Researcher: The target is a bacterial secretion system C-terminal sorting domain-containing protein.

Target sequence: MYQNYPNPFNPSTTLRYSIPKESVVKLKIYNLLGKEVASLVNNSQPAGVYKYSFDGSNLSSGIYFIYLQAGDFVQTRKMTLLK

Starting nanobody, numbered sequentially like the target: EVQLVESGGGLVQAGGSLRLSCAASGFTGDILVTYWYRQAPGKEREWVAAIDSKGKTDYADSVKGRFTISRDNSKNTVYLQMNSLKPEDTAVYYCNVVEEGKNGDVRWYWGQGTQVTVSS

Modeller: All structures and binding changes discussed here are computed, not measured.

Researcher: Is binding lost on mutating the binder's tyrosine 59 to leucine?

Modeller: No, it's predicted to be preserved. Tyr59, in CDR2, only grazes the target's Lys35, and leucine makes no lasting contact, so the ring probably contributes little. Neighbouring Asp58 stops packing on the target's Leu33, at no evident cost. The starting design remains the running best.

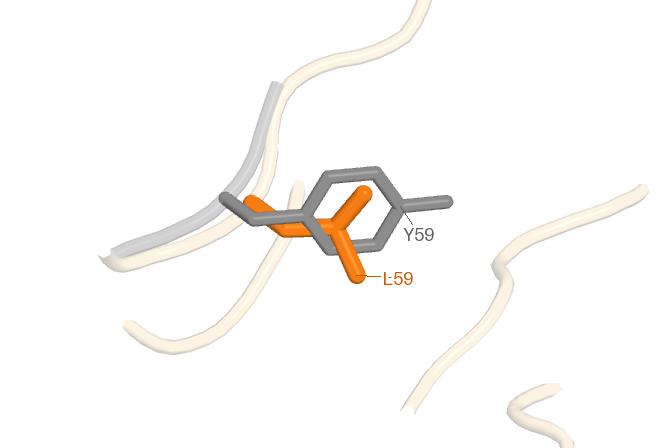
Tyrosine 59 to leucine, with the old side chain gray and the new one orange; target residues, blue in close-ups, are too distant to appear. Dashes in these pictures mark polar contacts in a single prediction; the discussion ignores those that don't recur across predictions.

Researcher: How would aspartate 52 to phenylalanine change the interaction?

Modeller: It would weaken it sharply, in the prediction. Asp52, in CDR2, rests against the target's Leu32, while the mutant has no reliable placement on the target. A greasy ring might seem a good partner for leucine, but may be too bulky here. The mutation is dropped.

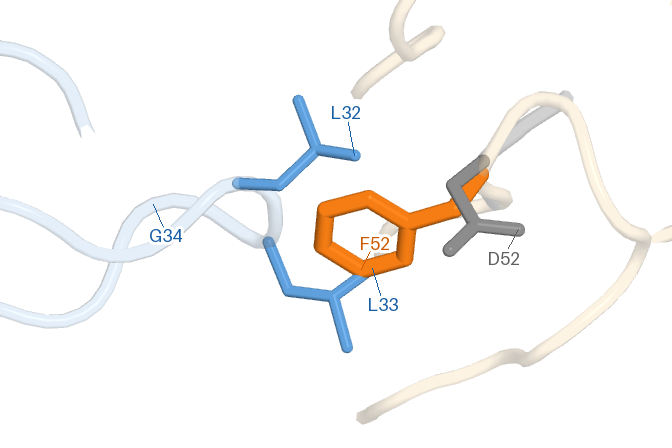
Aspartate 52 to phenylalanine, overlaid on the earlier pose beside target Leu32, Leu33 and Gly34.

Researcher: True or false: tyrosine 35 to asparagine strengthens binding.

Modeller: False; predicted binding gets much weaker, with no dependable pose. Tyr35, in CDR1, hydrogen-bonds to the backbone of the target's Leu32 and lies against Leu33 and Gly34. Asparagine can hydrogen-bond too, but probably lacks the reach and the packing surface. Tyrosine stays.

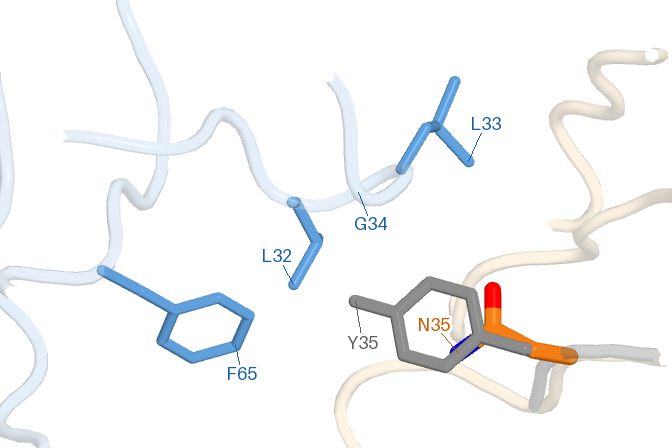
Tyrosine 35 to asparagine, overlaid on the earlier pose beside target Leu32, Leu33, Gly34 and Phe65.

Researcher: Is the tryptophan 108 to phenylalanine mutant a stronger binder?

Modeller: Yes, it's predicted to be stronger, and becomes the running best. Both rings at this CDR3 position sit against the target's Thr76. The smaller one may fit more comfortably, though the unchanged contact doesn't explain the gain.

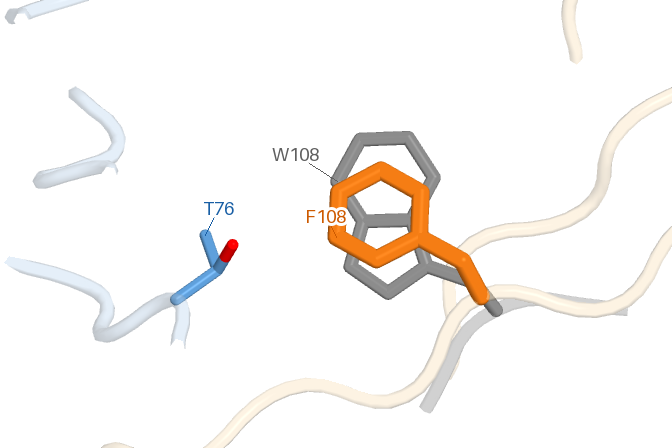
Tryptophan 108 to phenylalanine, with target Thr76.

Researcher: After aspartate 58 to isoleucine, how well does it bind?

Modeller: Probably far less well than the running best, as no convincing complex emerges. Asp58, in CDR2, forms a salt bridge with the target's Lys35 and touches Leu33. Isoleucine could offer packing but cannot pair with the lysine's positive charge, which likely accounts for the loss. Aspartate stays.

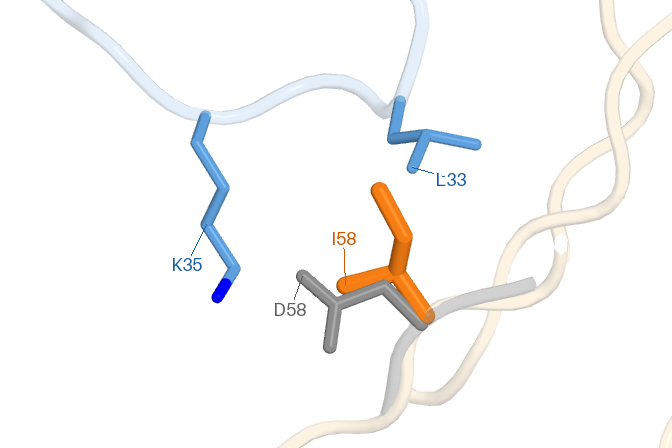
Aspartate 58 to isoleucine, overlaid on the earlier pose beside target Leu33 and Lys35.

Researcher: Is binding lost with tyrosine 35 to tryptophan?

Modeller: Yes, predicted binding declines steeply and the pose becomes uncertain, so the mutant is discarded. Tryptophan is aromatic, but it is wider and holds its hydrogen-bond donor elsewhere. It presumably cannot reproduce tyrosine's bond to the backbone of the target's Leu32 while fitting against Leu33 and Gly34.

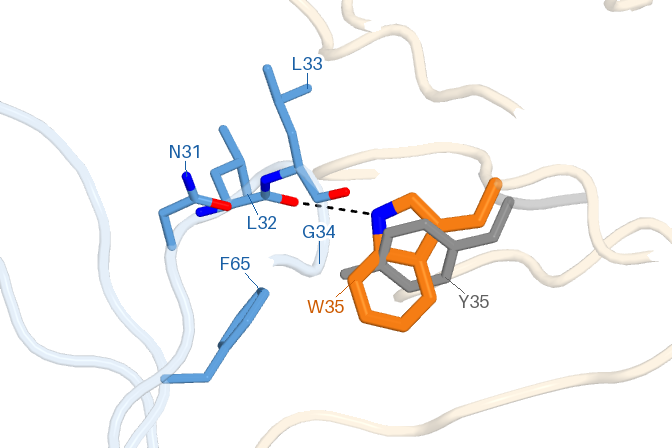
Tyrosine 35 to tryptophan, with target Asn31 to Gly34 and Phe65.

Researcher: What would valine 33 to tyrosine do to the interaction?

Modeller: It's expected to weaken it greatly. In the running best, Val33 of CDR1 nestles against the target's Leu32 and Phe65. The mutant finds no trustworthy pose, which suggests too little room between those hydrophobic side chains for a large ring. It isn't kept.

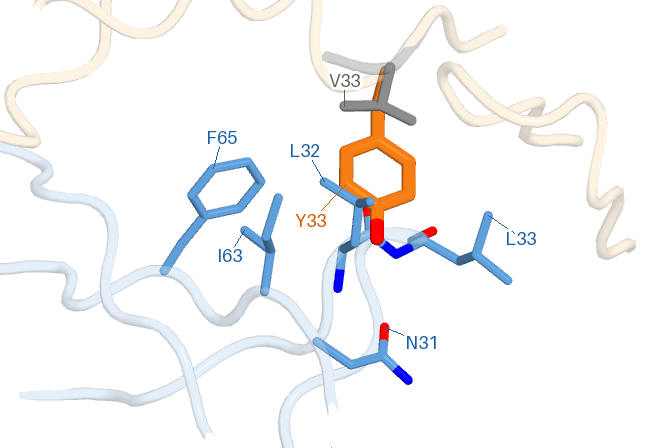
Valine 33 to tyrosine, overlaid on the earlier pose beside target Leu32, Leu33, Ile63 and Phe65.

Researcher: True or false: asparagine 103 to alanine improves binding.

Modeller: False; computed binding is essentially unchanged. This CDR3 residue hydrogen-bonds to the target's Arg77 through its backbone, and alanine does the same, so the side-chain amide seems dispensable. The running best stands.

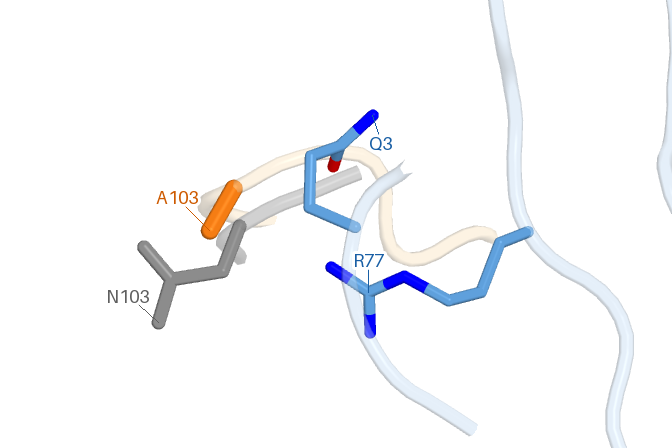
Asparagine 103 to alanine, with target Gln3 and Arg77.

Researcher: Do aspartate 52 to asparagine and valine 98 to lysine together make a stronger binder?

Modeller: No, the prediction is a weaker one, and neither is kept. Position 52 still meets the target's Leu32, and position 98, in CDR3, still meets Phe65. The binder's Val106 gains contact with Arg77 and Lys78, while its Lys56 leaves the target's Leu33. A long, charged lysine on a hydrophobic patch could be costly, but either mutation might be responsible.

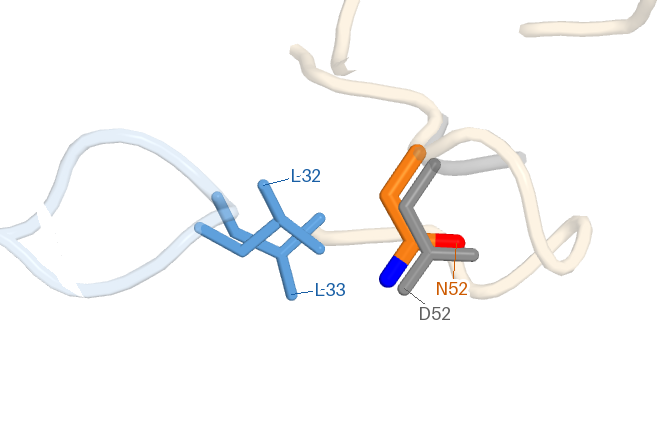
Aspartate 52 to asparagine, with target Leu32 and Leu33.

Researcher: How well does it bind after tyrosine 35 to alanine?

Modeller: Probably much less well than before, with no credible placement. A methyl group offers neither the hydroxyl that bonds to the target's Leu32 backbone nor the ring that covers Leu33 and Gly34, and likely leaves a gap. Tyrosine is retained.

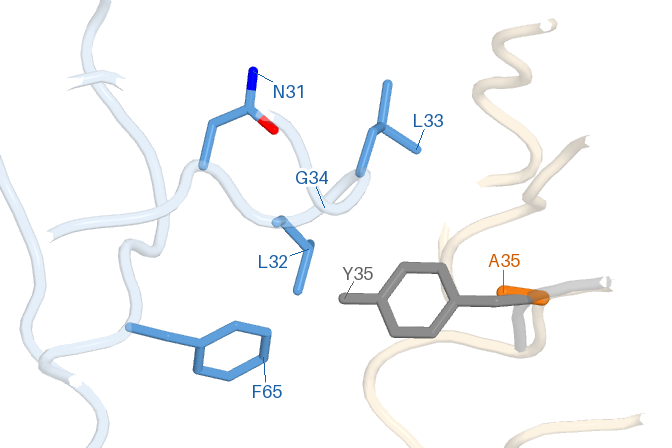
Tyrosine 35 to alanine, overlaid on the earlier pose beside target Asn31 to Gly34 and Phe65.

Researcher: Is binding lost with glutamate 100 to aspartate?

Modeller: No, the prediction shows a gain, and this mutant is now the running best. Glu100, in CDR3, both leans on the target's Lys78 and forms a salt bridge with it. Aspartate keeps the bridge, and the binder's Val106 now packs against that lysine. The shorter acid may let the loop settle closer.

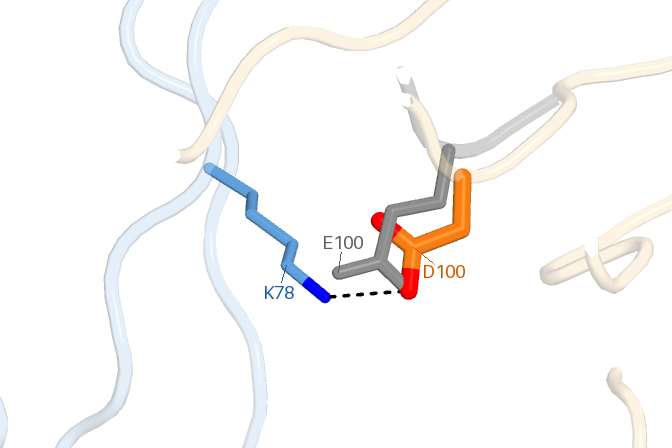
Glutamate 100 to aspartate, with target Lys78.

Researcher: How would valine 106 to asparagine affect the interaction?

Modeller: It would be expected to weaken it severely, and no reliable pose remains. Val106, in CDR3, sits against the target's Phe65, Thr76 and Lys78. Asparagine is similar in size but polar, and burying its amide against those nonpolar surfaces probably costs hydrogen bonds to water. Valine stays.

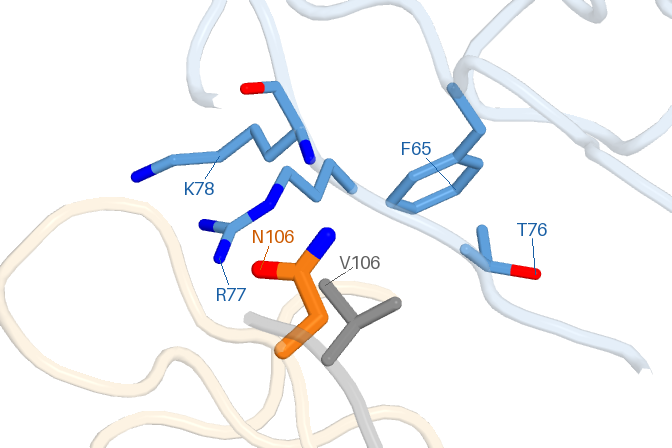
Valine 106 to asparagine, with target Phe65, Thr76, Arg77 and Lys78.

Researcher: True or false: tyrosine 35 to aspartate strengthens binding.

Modeller: False; modelled binding is far weaker, without a settled pose, and the mutant is set aside. Aspartate lacks the ring that lies on the target's Leu33 and Gly34, and once ionized it cannot donate a hydrogen bond to the Leu32 backbone. Like the other replacements, it seems unable to match tyrosine's combination of shape and donor.

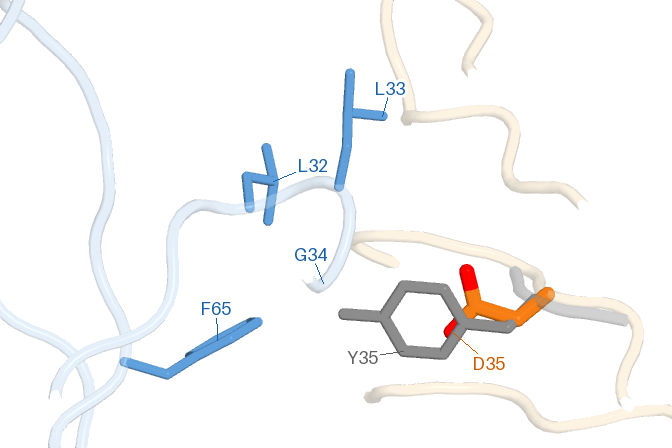
Tyrosine 35 to aspartate, overlaid on the earlier pose beside target Leu32, Leu33, Gly34 and Phe65.

Researcher: Is the glycine 104 to tryptophan mutant a stronger binder?

Modeller: No, it's predicted to bind about as well, so glycine stays. This CDR3 position keeps its main-chain hydrogen bond with the target's Lys78, and the ring adds packing on Met1, Tyr2, Gln3, Arg77 and Lys78. However, the binder's Leu32 leaves the target's Phe65, and its Asn103 loses the bond to Arg77. The gains and losses may cancel.

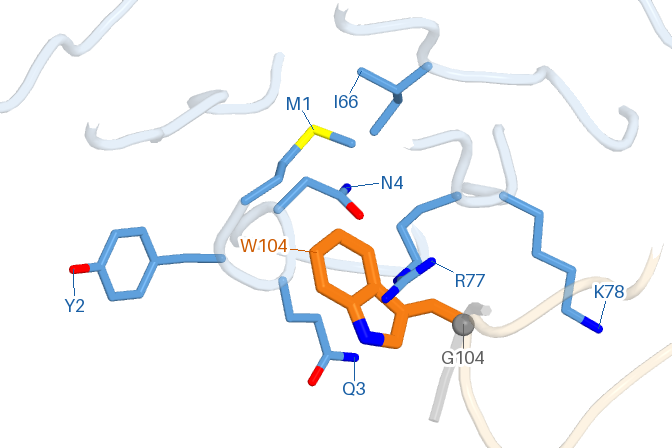
Glycine 104 to tryptophan, with target Met1 to Asn4, Arg77 and Lys78.

Researcher: After tyrosine 35 to tryptophan plus aspartate 52 to asparagine, how well does it bind?

Modeller: Probably far worse than before, and neither is adopted. Both original residues touch the target's Leu32 and Leu33, while the mutant cannot be placed with confidence. Tryptophan alone already had this effect, so we learn only that Asn52 doesn't rescue it.

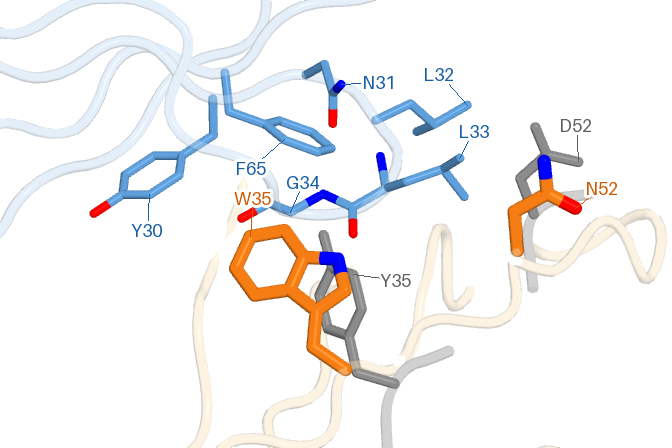
Tyrosine 35 to tryptophan and aspartate 52 to asparagine, with target Tyr30 to Gly34 and Phe65.

Researcher: Does threonine 57 to arginine cost any binding?

Modeller: No, it's expected to hold steady. Either side chain at this CDR2 position only brushes the target's Leu33, so the added length and charge probably face solvent. The running best is unchanged.

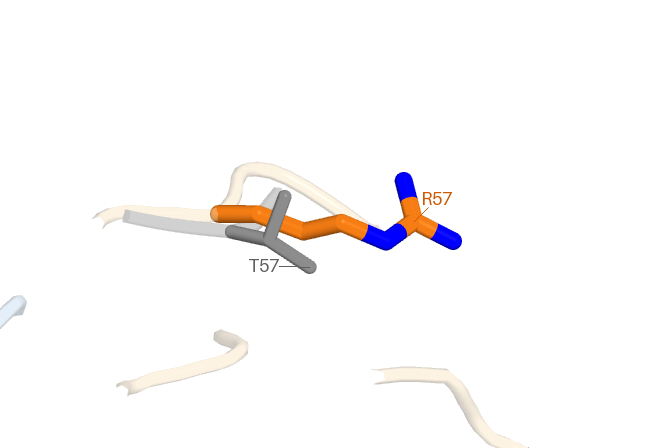
Threonine 57 to arginine, with no target residue near enough to draw.

Researcher: How would valine 33 to alanine with valine 98 to serine change the interaction?

Modeller: They're predicted to strengthen it, and both enter the running best. Ala33 still touches the target's Leu32 but gives up Phe65, while Ser98 keeps its contact with that ring. The binder's Phe108 now reaches Phe65 too, and its Val106 gains a main-chain hydrogen bond with Thr76 and packing on Arg77. Smaller side chains may let CDR3 lie closer to the target's strand, though neither mutation can be credited alone.

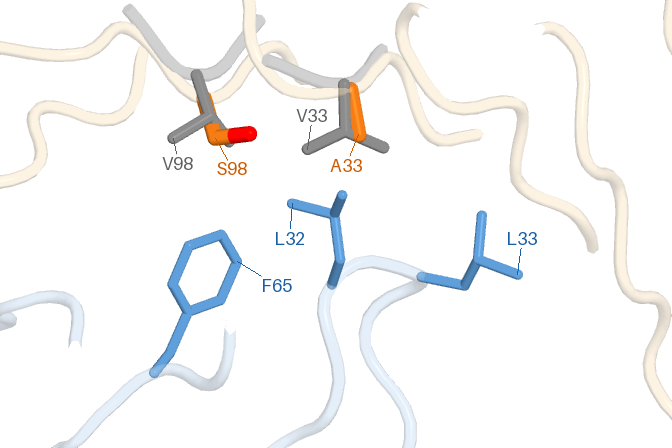
Valine 33 to alanine and valine 98 to serine, with target Leu32, Leu33 and Phe65.

Researcher: True or false: asparagine 103 to aspartate with aspartate 105 to arginine strengthens binding.

Modeller: False; predicted binding hardly moves, and neither is carried forward. Asp103 keeps the backbone bond to the target's Arg77. Asp105, also in CDR3, formed a salt bridge with Arg77 in the starting design but only skims it in the running best, so there is probably little to lose. Arg105 packs against Arg77, perhaps offsetting the repulsion between their charges.

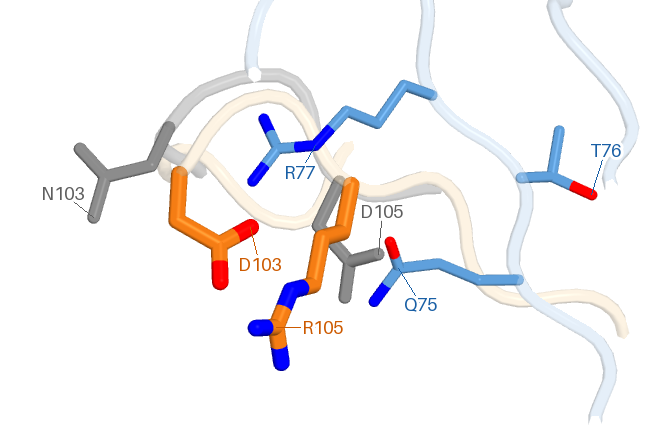
Asparagine 103 to aspartate and aspartate 105 to arginine, with target Gln75, Thr76 and Arg77.

Researcher: Is the asparagine 103 to proline mutant a stronger binder?

Modeller: No, it's predicted to be weaker, and is dropped. The backbone bond to the target's Arg77 disappears, leaving only glancing contact with Gln3 and Arg77. The binder's Ser98 and Asp100 lose their packing on Phe65 and Lys78 respectively, and Val106 loses its bond to Thr76. Unlike alanine or aspartate, proline has no backbone NH and restricts the chain, so it probably distorts the loop.

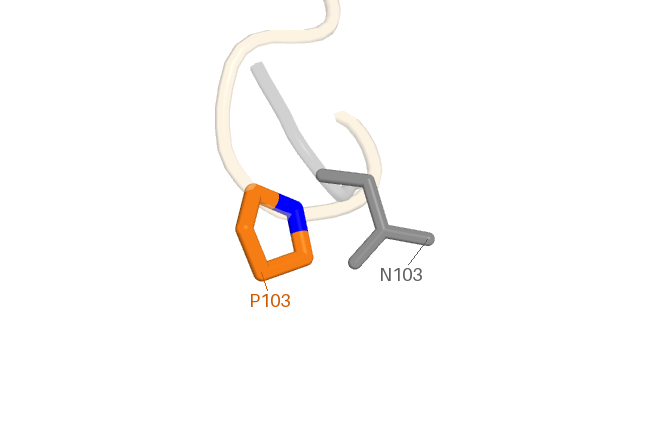
Asparagine 103 to proline, with no target residue near enough to draw.

Researcher: Which design is best overall?

Modeller: The one combining tryptophan 108 to phenylalanine, glutamate 100 to aspartate, valine 33 to alanine and valine 98 to serine. It's predicted to bind far better than the start, with moderate confidence in its interface.

Final sequence: EVQLVESGGGLVQAGGSLRLSCAASGFTGDILATYWYRQAPGKEREWVAAIDSKGKTDYADSVKGRFTISRDNSKNTVYLQMNSLKPEDTAVYYCNVSEDGKNGDVRFYWGQGTQVTVSS

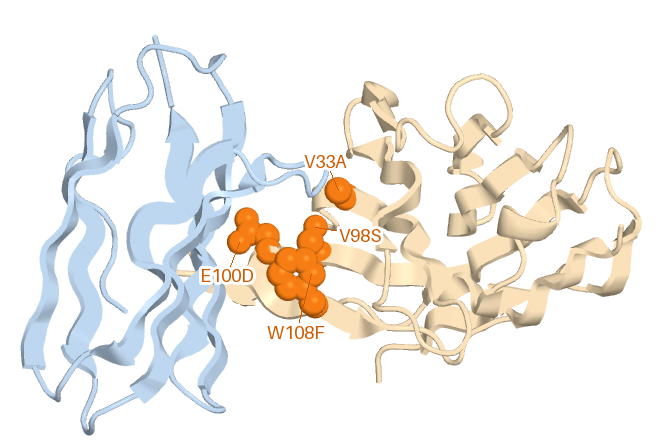
The final complex, with the target pale blue, the binder pale orange and the changed side chains as orange spheres.

Researcher: What does this target want from a binder?

Modeller: The predictions favor a grip on two patches. On the target's loop from Leu32 to Lys35, they favor the binder's Tyr35 for its ring and its hydrogen bond to the backbone, an acid at 58 to pair with Lys35, and a compact residue such as aspartate at 52. Framework Trp47 also bonds to this loop's backbone, but its importance is untested.

On the target's strands, around Phe65 and Thr76 to Lys78, they favor hydrophobic valine at binder position 106, phenylalanine at 108, a short acid at 100, and small residues at 33 and 98 together. Positions 103 and 104 bond through their backbones and tolerate some side-chain variety, while 57, 59 and 105 seem to matter little.

The predictions argue against replacing Tyr35, large rings at 33 or 52, losing the acid at 58, a polar amide at 106 and proline at 103.